A nanobody against a GyrI-like domain from Actinoplanes

The starting design is a nanobody that sits across several strands and a loop of its target, a GyrI-like small molecule binding domain-containing protein from Actinoplanes. All structures and binding changes described here are computational predictions, not experimental observations.

Target sequence: MEWLVMDEPRQDDDVAAVCIGGNSEAEVFNRAAQWIAKNDGSVEIQALHWQRVSRQPYPGRPVFEMHIYFEPQ

Starting nanobody: QVQLQESGGGLVQAGGSLRLSCAASERTSGIATMGWFRQAPGREREFLAQIYWFDGGTYYAESVKDRTTISRDNAKNTVYLEMNNLNADDTGIYFCAAEILNPRNPGEEETYWGQGTQVTVSS

Co-folded model of the target and the binder:
Amino acid sequence: MEWLVMDEPRQDDDVAAVCIGGNSEAEVFNRAAQWIAKNDGSVEIQALHWQRVSRQPYPGRPVFEMHIYFEPQ
Amino acid sequence: QVQLQESGGGLVQAGGSLRLSCAASERTSGIATMGWFRQAPGREREFLAQIYWFDGGTYYAESVKDRTTISRDNAKNTVYLEMNNLNADDTGIYFCAAEILNPRNPGEEETYWGQGTQVTVSS
Repeated sequence: MEWLVMDEPRQDDDVAAVCIGGNSEAEVFNRAAQWIAKNDGSVEIQALHWQRVSRQPYPGRPVFEMHIYFEPQ
Repeated sequence: QVQLQESGGGLVQAGGSLRLSCAASERTSGIATMGWFRQAPGREREFLAQIYWFDGGTYYAESVKDRTTISRDNAKNTVYLEMNNLNADDTGIYFCAAEILNPRNPGEEETYWGQGTQVTVSS
């Protein structure tokens, strides 16, 4: 699984991100919690970004997203 | 800069299947989703399928979900589209799209499009 790694000298650039989407707020939060629980001790959560996807121009695409930003340990 | 390369288009017989692939450029990271769209002559671009890159969650347009499969190979940064039981209405240009996150700026994302690959369904 490829993670985004930022290679900057003199800084900790090992921040990565995952995106969880869905059509139910509860579904997305539950899946995010399950992912965090599975990776407990393996990652340090840096930020969570929740959004209702404003760019939903096409039927069938998810309406909610959570982005989880973290450092692998 | 992200570059997307579609392949697998061409002429297909009615009742047949299409199998497309789209590879993101070798060093692409931060993929949130990849997906497929199409545009028939004289029509608006239509969403077909999307896969969430990390957890593999898939989403389909209702009109095609019964005959369409999206899948991925994370190691190759490649997304695939299979659609069965084709008919003339499936003729058009098929586009790959990727949504890319920027972990340094949470909430920031950008959508990239491939150049498209023509699929023509003949009787």

Residues are numbered sequentially along each chain, not by an antibody scheme. In the binder's CDR2, Y52 lies against the target strand from C19 to G21 and hydrogen-bonds to target E65, while D55 forms a salt bridge with target R31. The framework's F37 and F47 meet the target loop around Y58. CDR3 stretches from the target's charged R55, R61 and E65 to a less polar surface around V15, A17, A47 and Y69. Each variant is built on and compared with the best design so far, called the reference.

What happens when the binder takes Y59E and R104L? Y59 rests on target P62 and hydrogen-bonds to the G21 backbone, while R104 has no lasting partner. Predicted affinity decreases, and the starting design remains the reference. The variant cannot be placed reliably on the target, so there are no contacts to explain the loss.

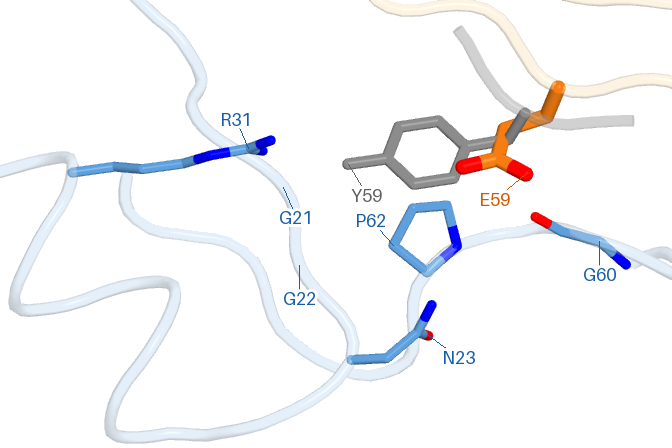
Y59E near target G21 and P62, with the old side chain gray, the new one orange and target residues blue. The close-ups each come from a single predicted structure, whose polar contacts are dashed; the text goes by what most predictions agree on, which may be fewer bonds.

How does the design respond to F54D and P106I? F54 lies against target V18 and W35, and P106 against target A47 and Y69. The pair is predicted to strengthen binding and becomes the reference. D54 keeps the V18 contact and hydrogen-bonds to W35, on a target helix, while I106 extends its packing to target H49. Binder L101 also reaches V18. Either the new polar bond or fuller coverage of the strands could account for the gain.

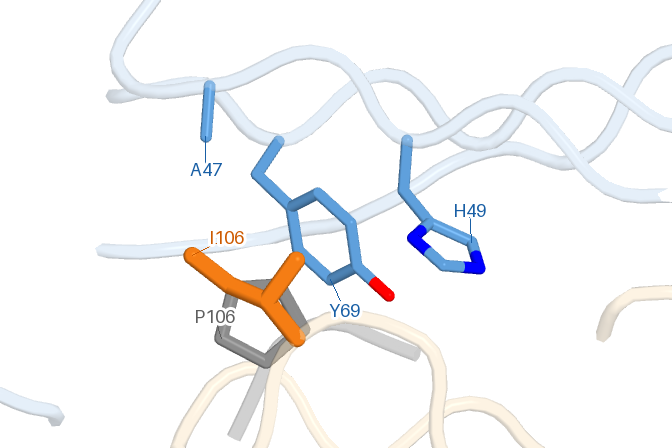
P106I beside target A47, H49 and Y69.

What comes of pairing Y59L with P103I? In the new reference, Y59 hydrogen-bonds to target R31 and rests on P62, and P103 touches target V15 and A16. This variant is predicted to bind far more weakly. L59 lies along the target loop from Y58 to P62 but cannot bond to R31, and I103 retains only V15. Binder F47 and Q50 both lose target R61, suggesting that the loop is held less well despite leucine's new contacts.

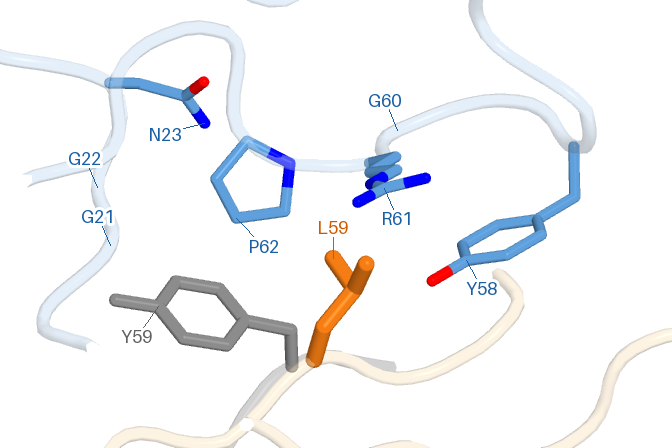
Y59L and the target loop residues Y58, G60, R61 and P62.

Do G30K and Y59S change the picture? G30, in CDR1, has no regular contact, whereas Y59 engages target R31 and P62. The combination is computed to be unfavorable. K30 only grazes target V15 and A17, and S59 hydrogen-bonds to the backbone of target G60 while giving up the tyrosine's partners. Serine is probably too small to stand in for the ring.

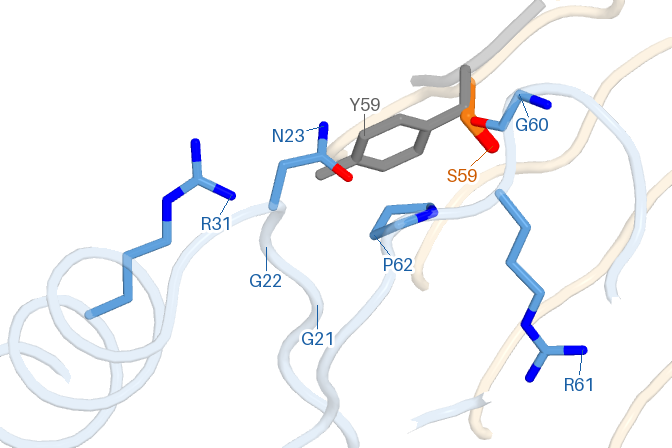
Y59S near target R31, G60 and P62.

What if Y59L comes with I106F? The tyrosine meets target R31 and P62, and the isoleucine covers target A47, H49 and Y69. Predicted affinity decreases sharply. L59 merely brushes the target loop, and F106 keeps A47 and Y69 but loses H49. Both variants carrying Y59L fall steeply, which casts suspicion on the leucine, although neither tests it alone.

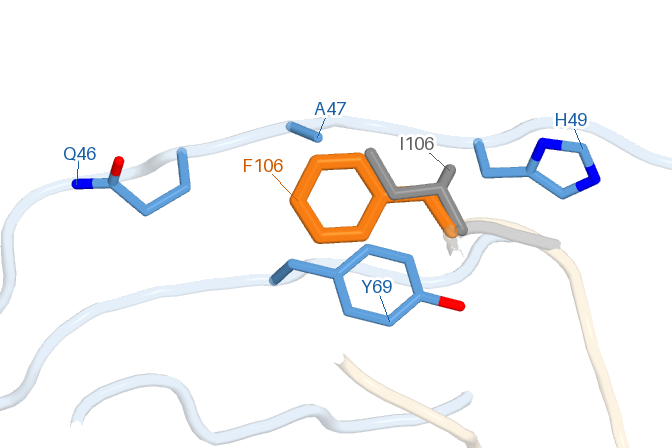
I106F with target A47, H49 and Y69.

How do P103F and E109R fare together? P103 sits on target V15 and A16, and E109 lies near the similarly charged target E65. They are predicted to weaken binding. F103 adds contacts with target A17 and Y69, and R109 forms a salt bridge with E65 but also approaches the positive target R61. The binder shifts, its F47 and Q50 let go of R61, and its E99 loses a salt bridge to target R55. These losses may outweigh the local gains.

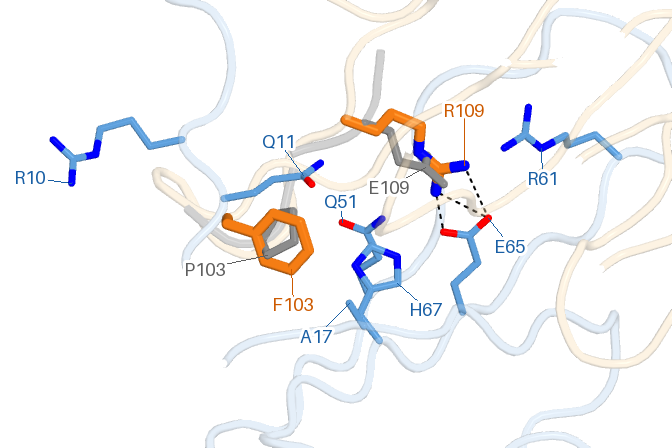
P103F and E109R with target A17, R61 and E65.

What is the effect of Y59N with R104K? Y59 contacts target R31 and P62, while R104 just reaches target D12. The variant is predicted to bind more weakly. N59 stays on P62 without the bond to R31, and K104 skims target R10. The binder again loses links to target R55 and R61, so the tyrosine may help position its neighbors.

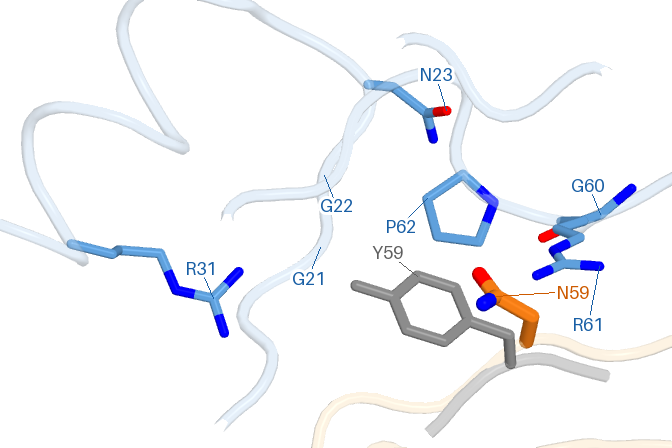
Y59N beside target R31, R61 and P62.

Where do L101V and P103Q lead? L101 lies on target A17, V18 and H67, and P103 on target V15 and A16. Predicted affinity decreases. V101 trades V18 for target Y69, and Q103 adds A17. The binder settles differently, gaining a backbone hydrogen bond to A17 while its F47 and Q50 part from target R61. That rearrangement may matter more than either side chain's own contacts.

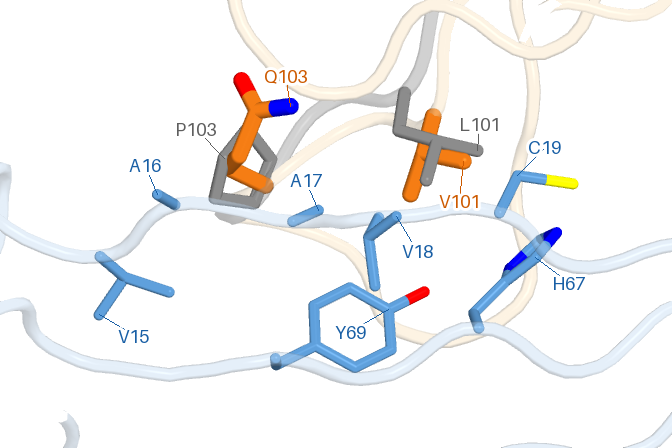
L101V and P103Q along target V15 to C19, with H67 and Y69.

What about G57A together with P103L? G57, in CDR2, makes no persistent contact, and P103 touches target V15 and A16. These mutations are computed to be favorable, and both are carried forward in a new reference. A57 lightly touches target R31, and L103 lies on A16 and A17, though binder L101 loses target V18. Leucine plausibly suits the small, nonpolar alanines, and A57 may stiffen CDR2, but their contributions cannot be separated.

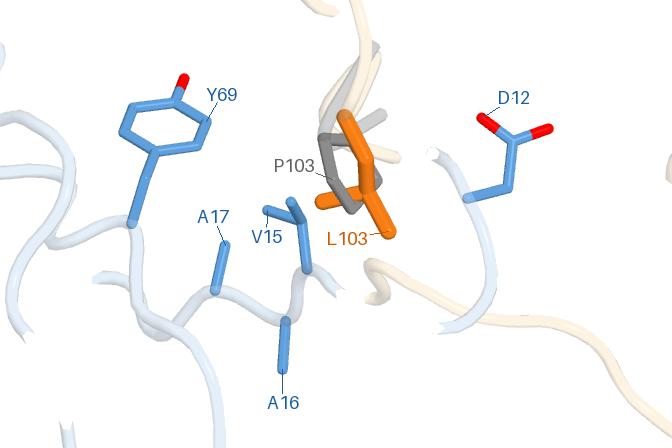
P103L next to target V15, A16 and A17.

How does this reference take N102T and I106L? N102 grazes target Y69, and I106 rests on both Y69 and target A47. The pair is predicted to weaken binding greatly. T102 still only grazes Y69, L106 loses A47, and the binder moves so that its L103 leaves target A16 and A17. Isoleucine and leucine are the same size, so branching may matter at 106, unless threonine is instead reshaping the loop.

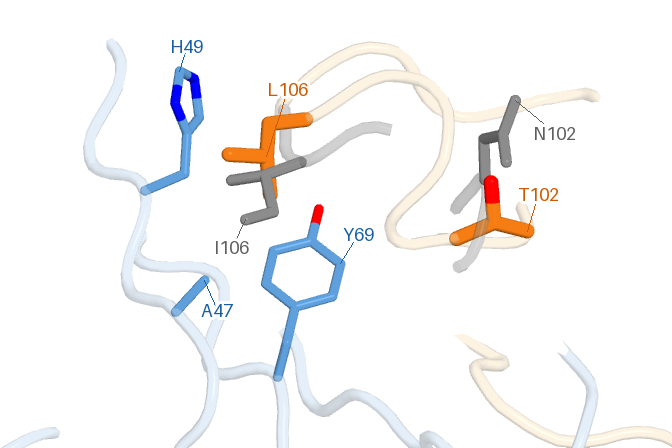
I106L and N102T with target A47, H49 and Y69.

What do S29P and E109K do? S29 has no stable partner, and E109 sits close to the negative target E65. Predicted affinity is essentially unchanged, so the reference stays. P29 makes glancing contact with target V15, and K109 forms a salt bridge with E65. Replacing a repulsion with an attraction brings no evident benefit, perhaps because the target's nearby arginines offset it.

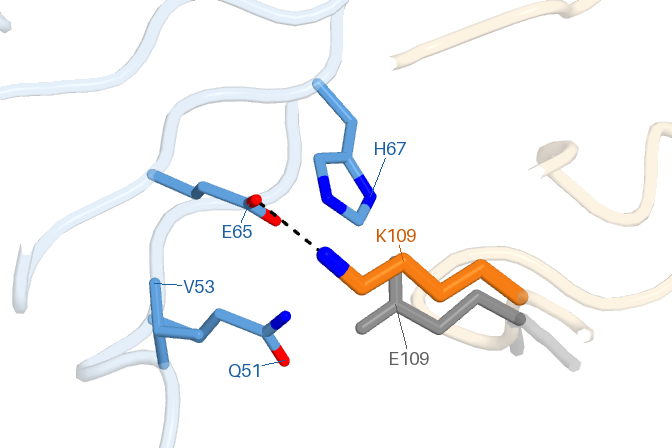
E109K near target Q51, E65 and H67.

What follows from Y59Q and R104S? Here Y59 lies against target G60 and P62, and R104 forms a salt bridge with target D12. The result is computed to be unfavorable. Q59 keeps no consistent contact, S104 only brushes target R10, and binder E99 loses its salt bridge to target R61. Both mutated sites give up interactions, so either could contribute.

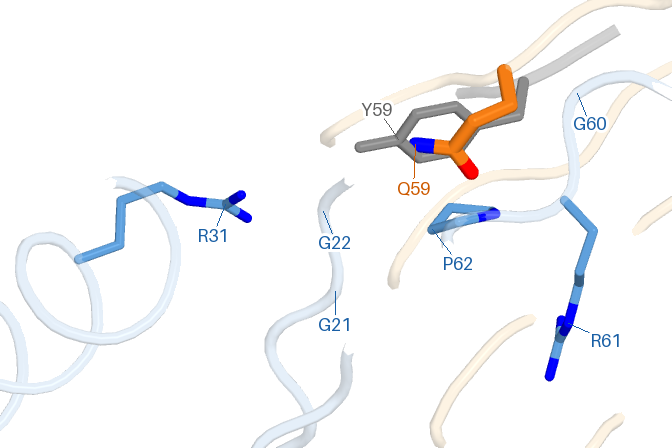
Y59Q with target G60, R61 and P62.

What happens when E99Y and E109F replace acids with aromatic rings? Both glutamates lie near target E65, and E99 forms salt bridges with target R55 and R61. There is a large decrease in predicted affinity. Y99 finds no lasting partner, and F109 scarcely reaches R61. Losing the charge pairing with the arginines probably costs much more than is saved by easing repulsion from E65.

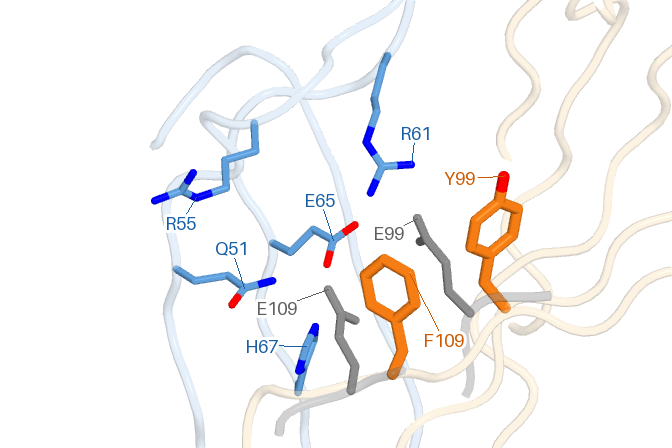
E99Y and E109F among target R55, R61 and E65.

Do D54S and R104E make a difference? D54 touches target V18, and R104 pairs with target D12. The variant is predicted to bind about as tightly as the reference and is not adopted. S54 keeps V18 and hydrogen-bonds to the backbone of target C19, while E104 has no regular contact. The D12 salt bridge therefore seems dispensable, unless gains elsewhere mask its loss.

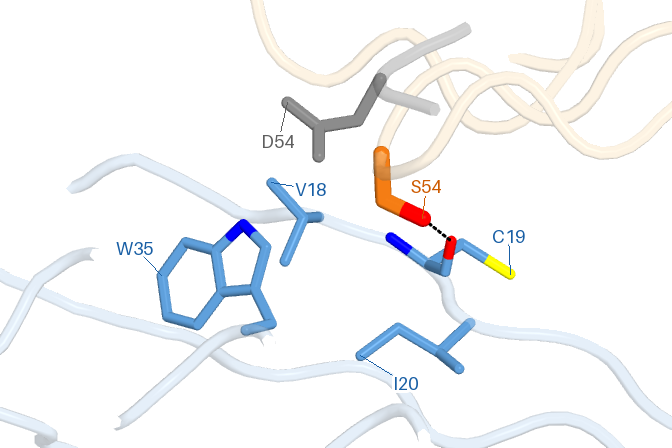
D54S beside target V18, C19 and W35.

How does G107T with E109H turn out? The backbone of G107 hydrogen-bonds to target Y69, and E109 neighbors target E65. This pair is computed to be strongly unfavorable. H109 touches and hydrogen-bonds to E65, but T107 loses the Y69 bond and only skims target H49 and Q51 as the binder shifts. Glycine may allow a backbone shape or close approach that a branched residue cannot match.

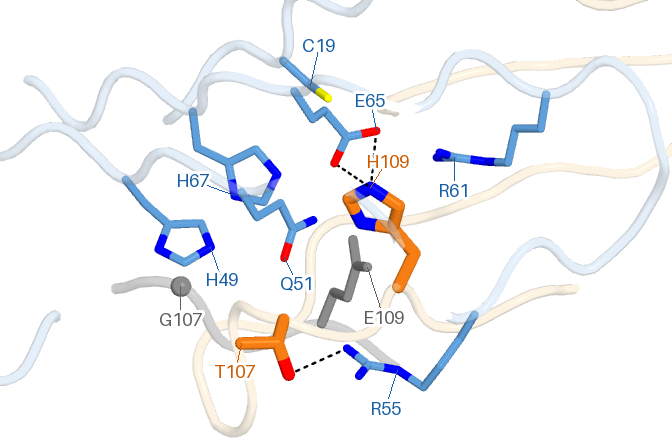
E109H and G107T with target H49, Q51 and E65.

What if CDR2 takes Y52K and Y59E? Y52 spans target C19, I20, G21 and P62 and bonds to E65, while Y59 covers target G60 and P62. Binding is predicted to weaken. In a shifted complex, K52 keeps P62 and hydrogen-bonds to the G21 backbone, but brings its positive charge near target R31. E59 retains only G60. Flexible, charged side chains seem poor substitutes for broad rings on this surface.

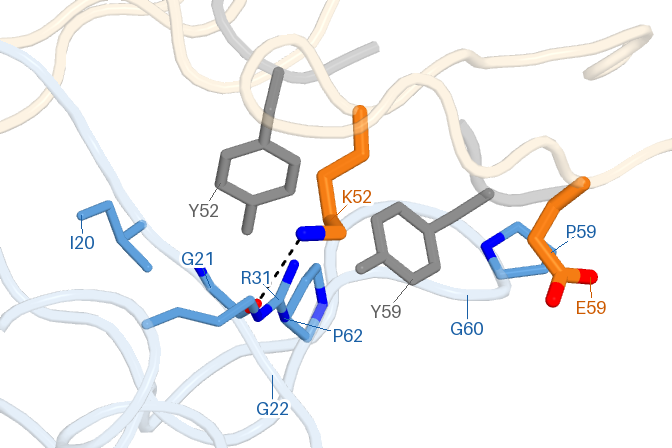
Y52K and Y59E near target G21, R31, G60 and P62.

And if Y59E is paired with N105Q? Y59 rests on target G60 and P62, and N105 lightly touches target Y69. Predicted affinity decreases. E59 holds only P62, and binder Y52 loses its hydrogen bond to target E65. Since Q105 behaves much as the asparagine does, the missing tyrosine is the likelier cause.

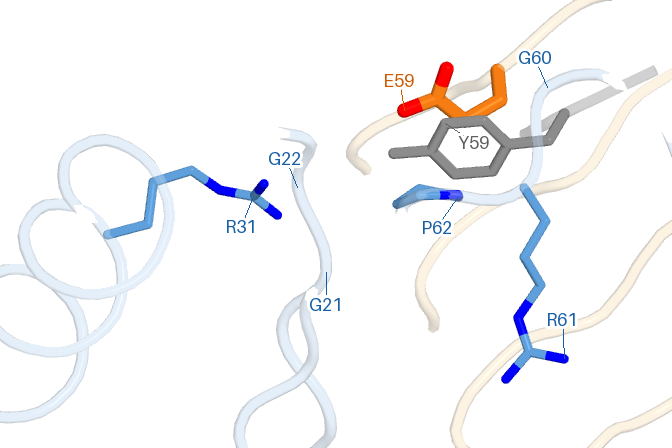
Y59E beside target G60, R61 and P62.

What results from N105M and I106V? N105 grazes target Y69, and I106 sits on target A47 and Y69. Predicted binding holds about level, and the reference is kept. M105 remains at the margin of Y69, while V106 contacts A47, Y69 and target H49. Valine branches near the backbone just as isoleucine does, which may let it fill the same role.

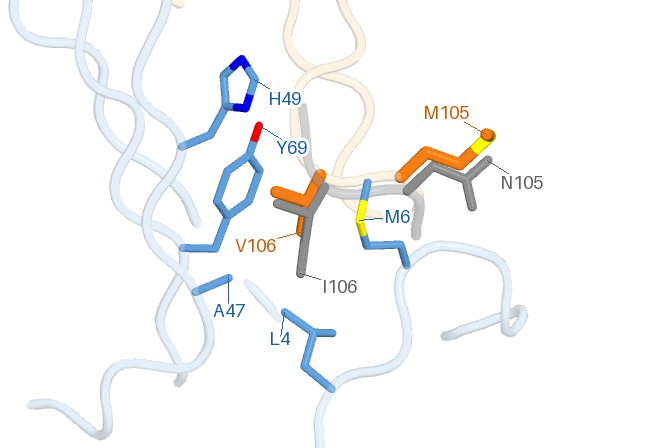
I106V and N105M with target A47, H49 and Y69.

The best design overall carries F54D, G57A, P103L and P106I. It is predicted to bind much more tightly than the starting nanobody, with moderate confidence in the modelled interface.

Final nanobody: QVQLQESGGGLVQAGGSLRLSCAASERTSGIATMGWFRQAPGREREFLAQIYWDDGATYYAESVKDRTTISRDNAKNTVYLEMNNLNADDTGIYFCAAEILNLRNIGEEETYWGQGTQVTVSS

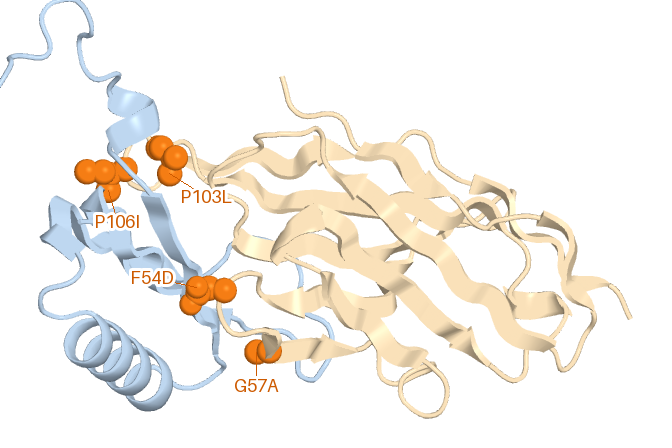
The whole final complex, with the target pale blue, the binder pale orange and side chains that differ from the start as orange spheres.

Because every variant changes a pair of residues, the preferences at single positions are inferences. In CDR2, the predictions favor keeping tyrosines at 52 and 59, against the target's C19 to G21 strand and the loop around P62. Every variant that replaces Y59 is predicted to bind more weakly. A small polar residue, aspartate or serine, suits binder position 54, and alanine is accommodated at 57.

In CDR3, the predictions favor an acid at 99 facing target R55 and R61, leucines at 101 and 103 over target H67, A16 and A17, isoleucine or valine at 106 against target A47 and Y69, and glycine at 107 for its backbone bond. Binder positions 104 and 105 look more permissive, and pairing 109 with target E65 shows no computed advantage. The changes to avoid are those that remove the CDR2 tyrosines, strip the charge from 99, shift the binder's seating or pull its F47 and Q50 away from target R61, even when they offer new contacts in return.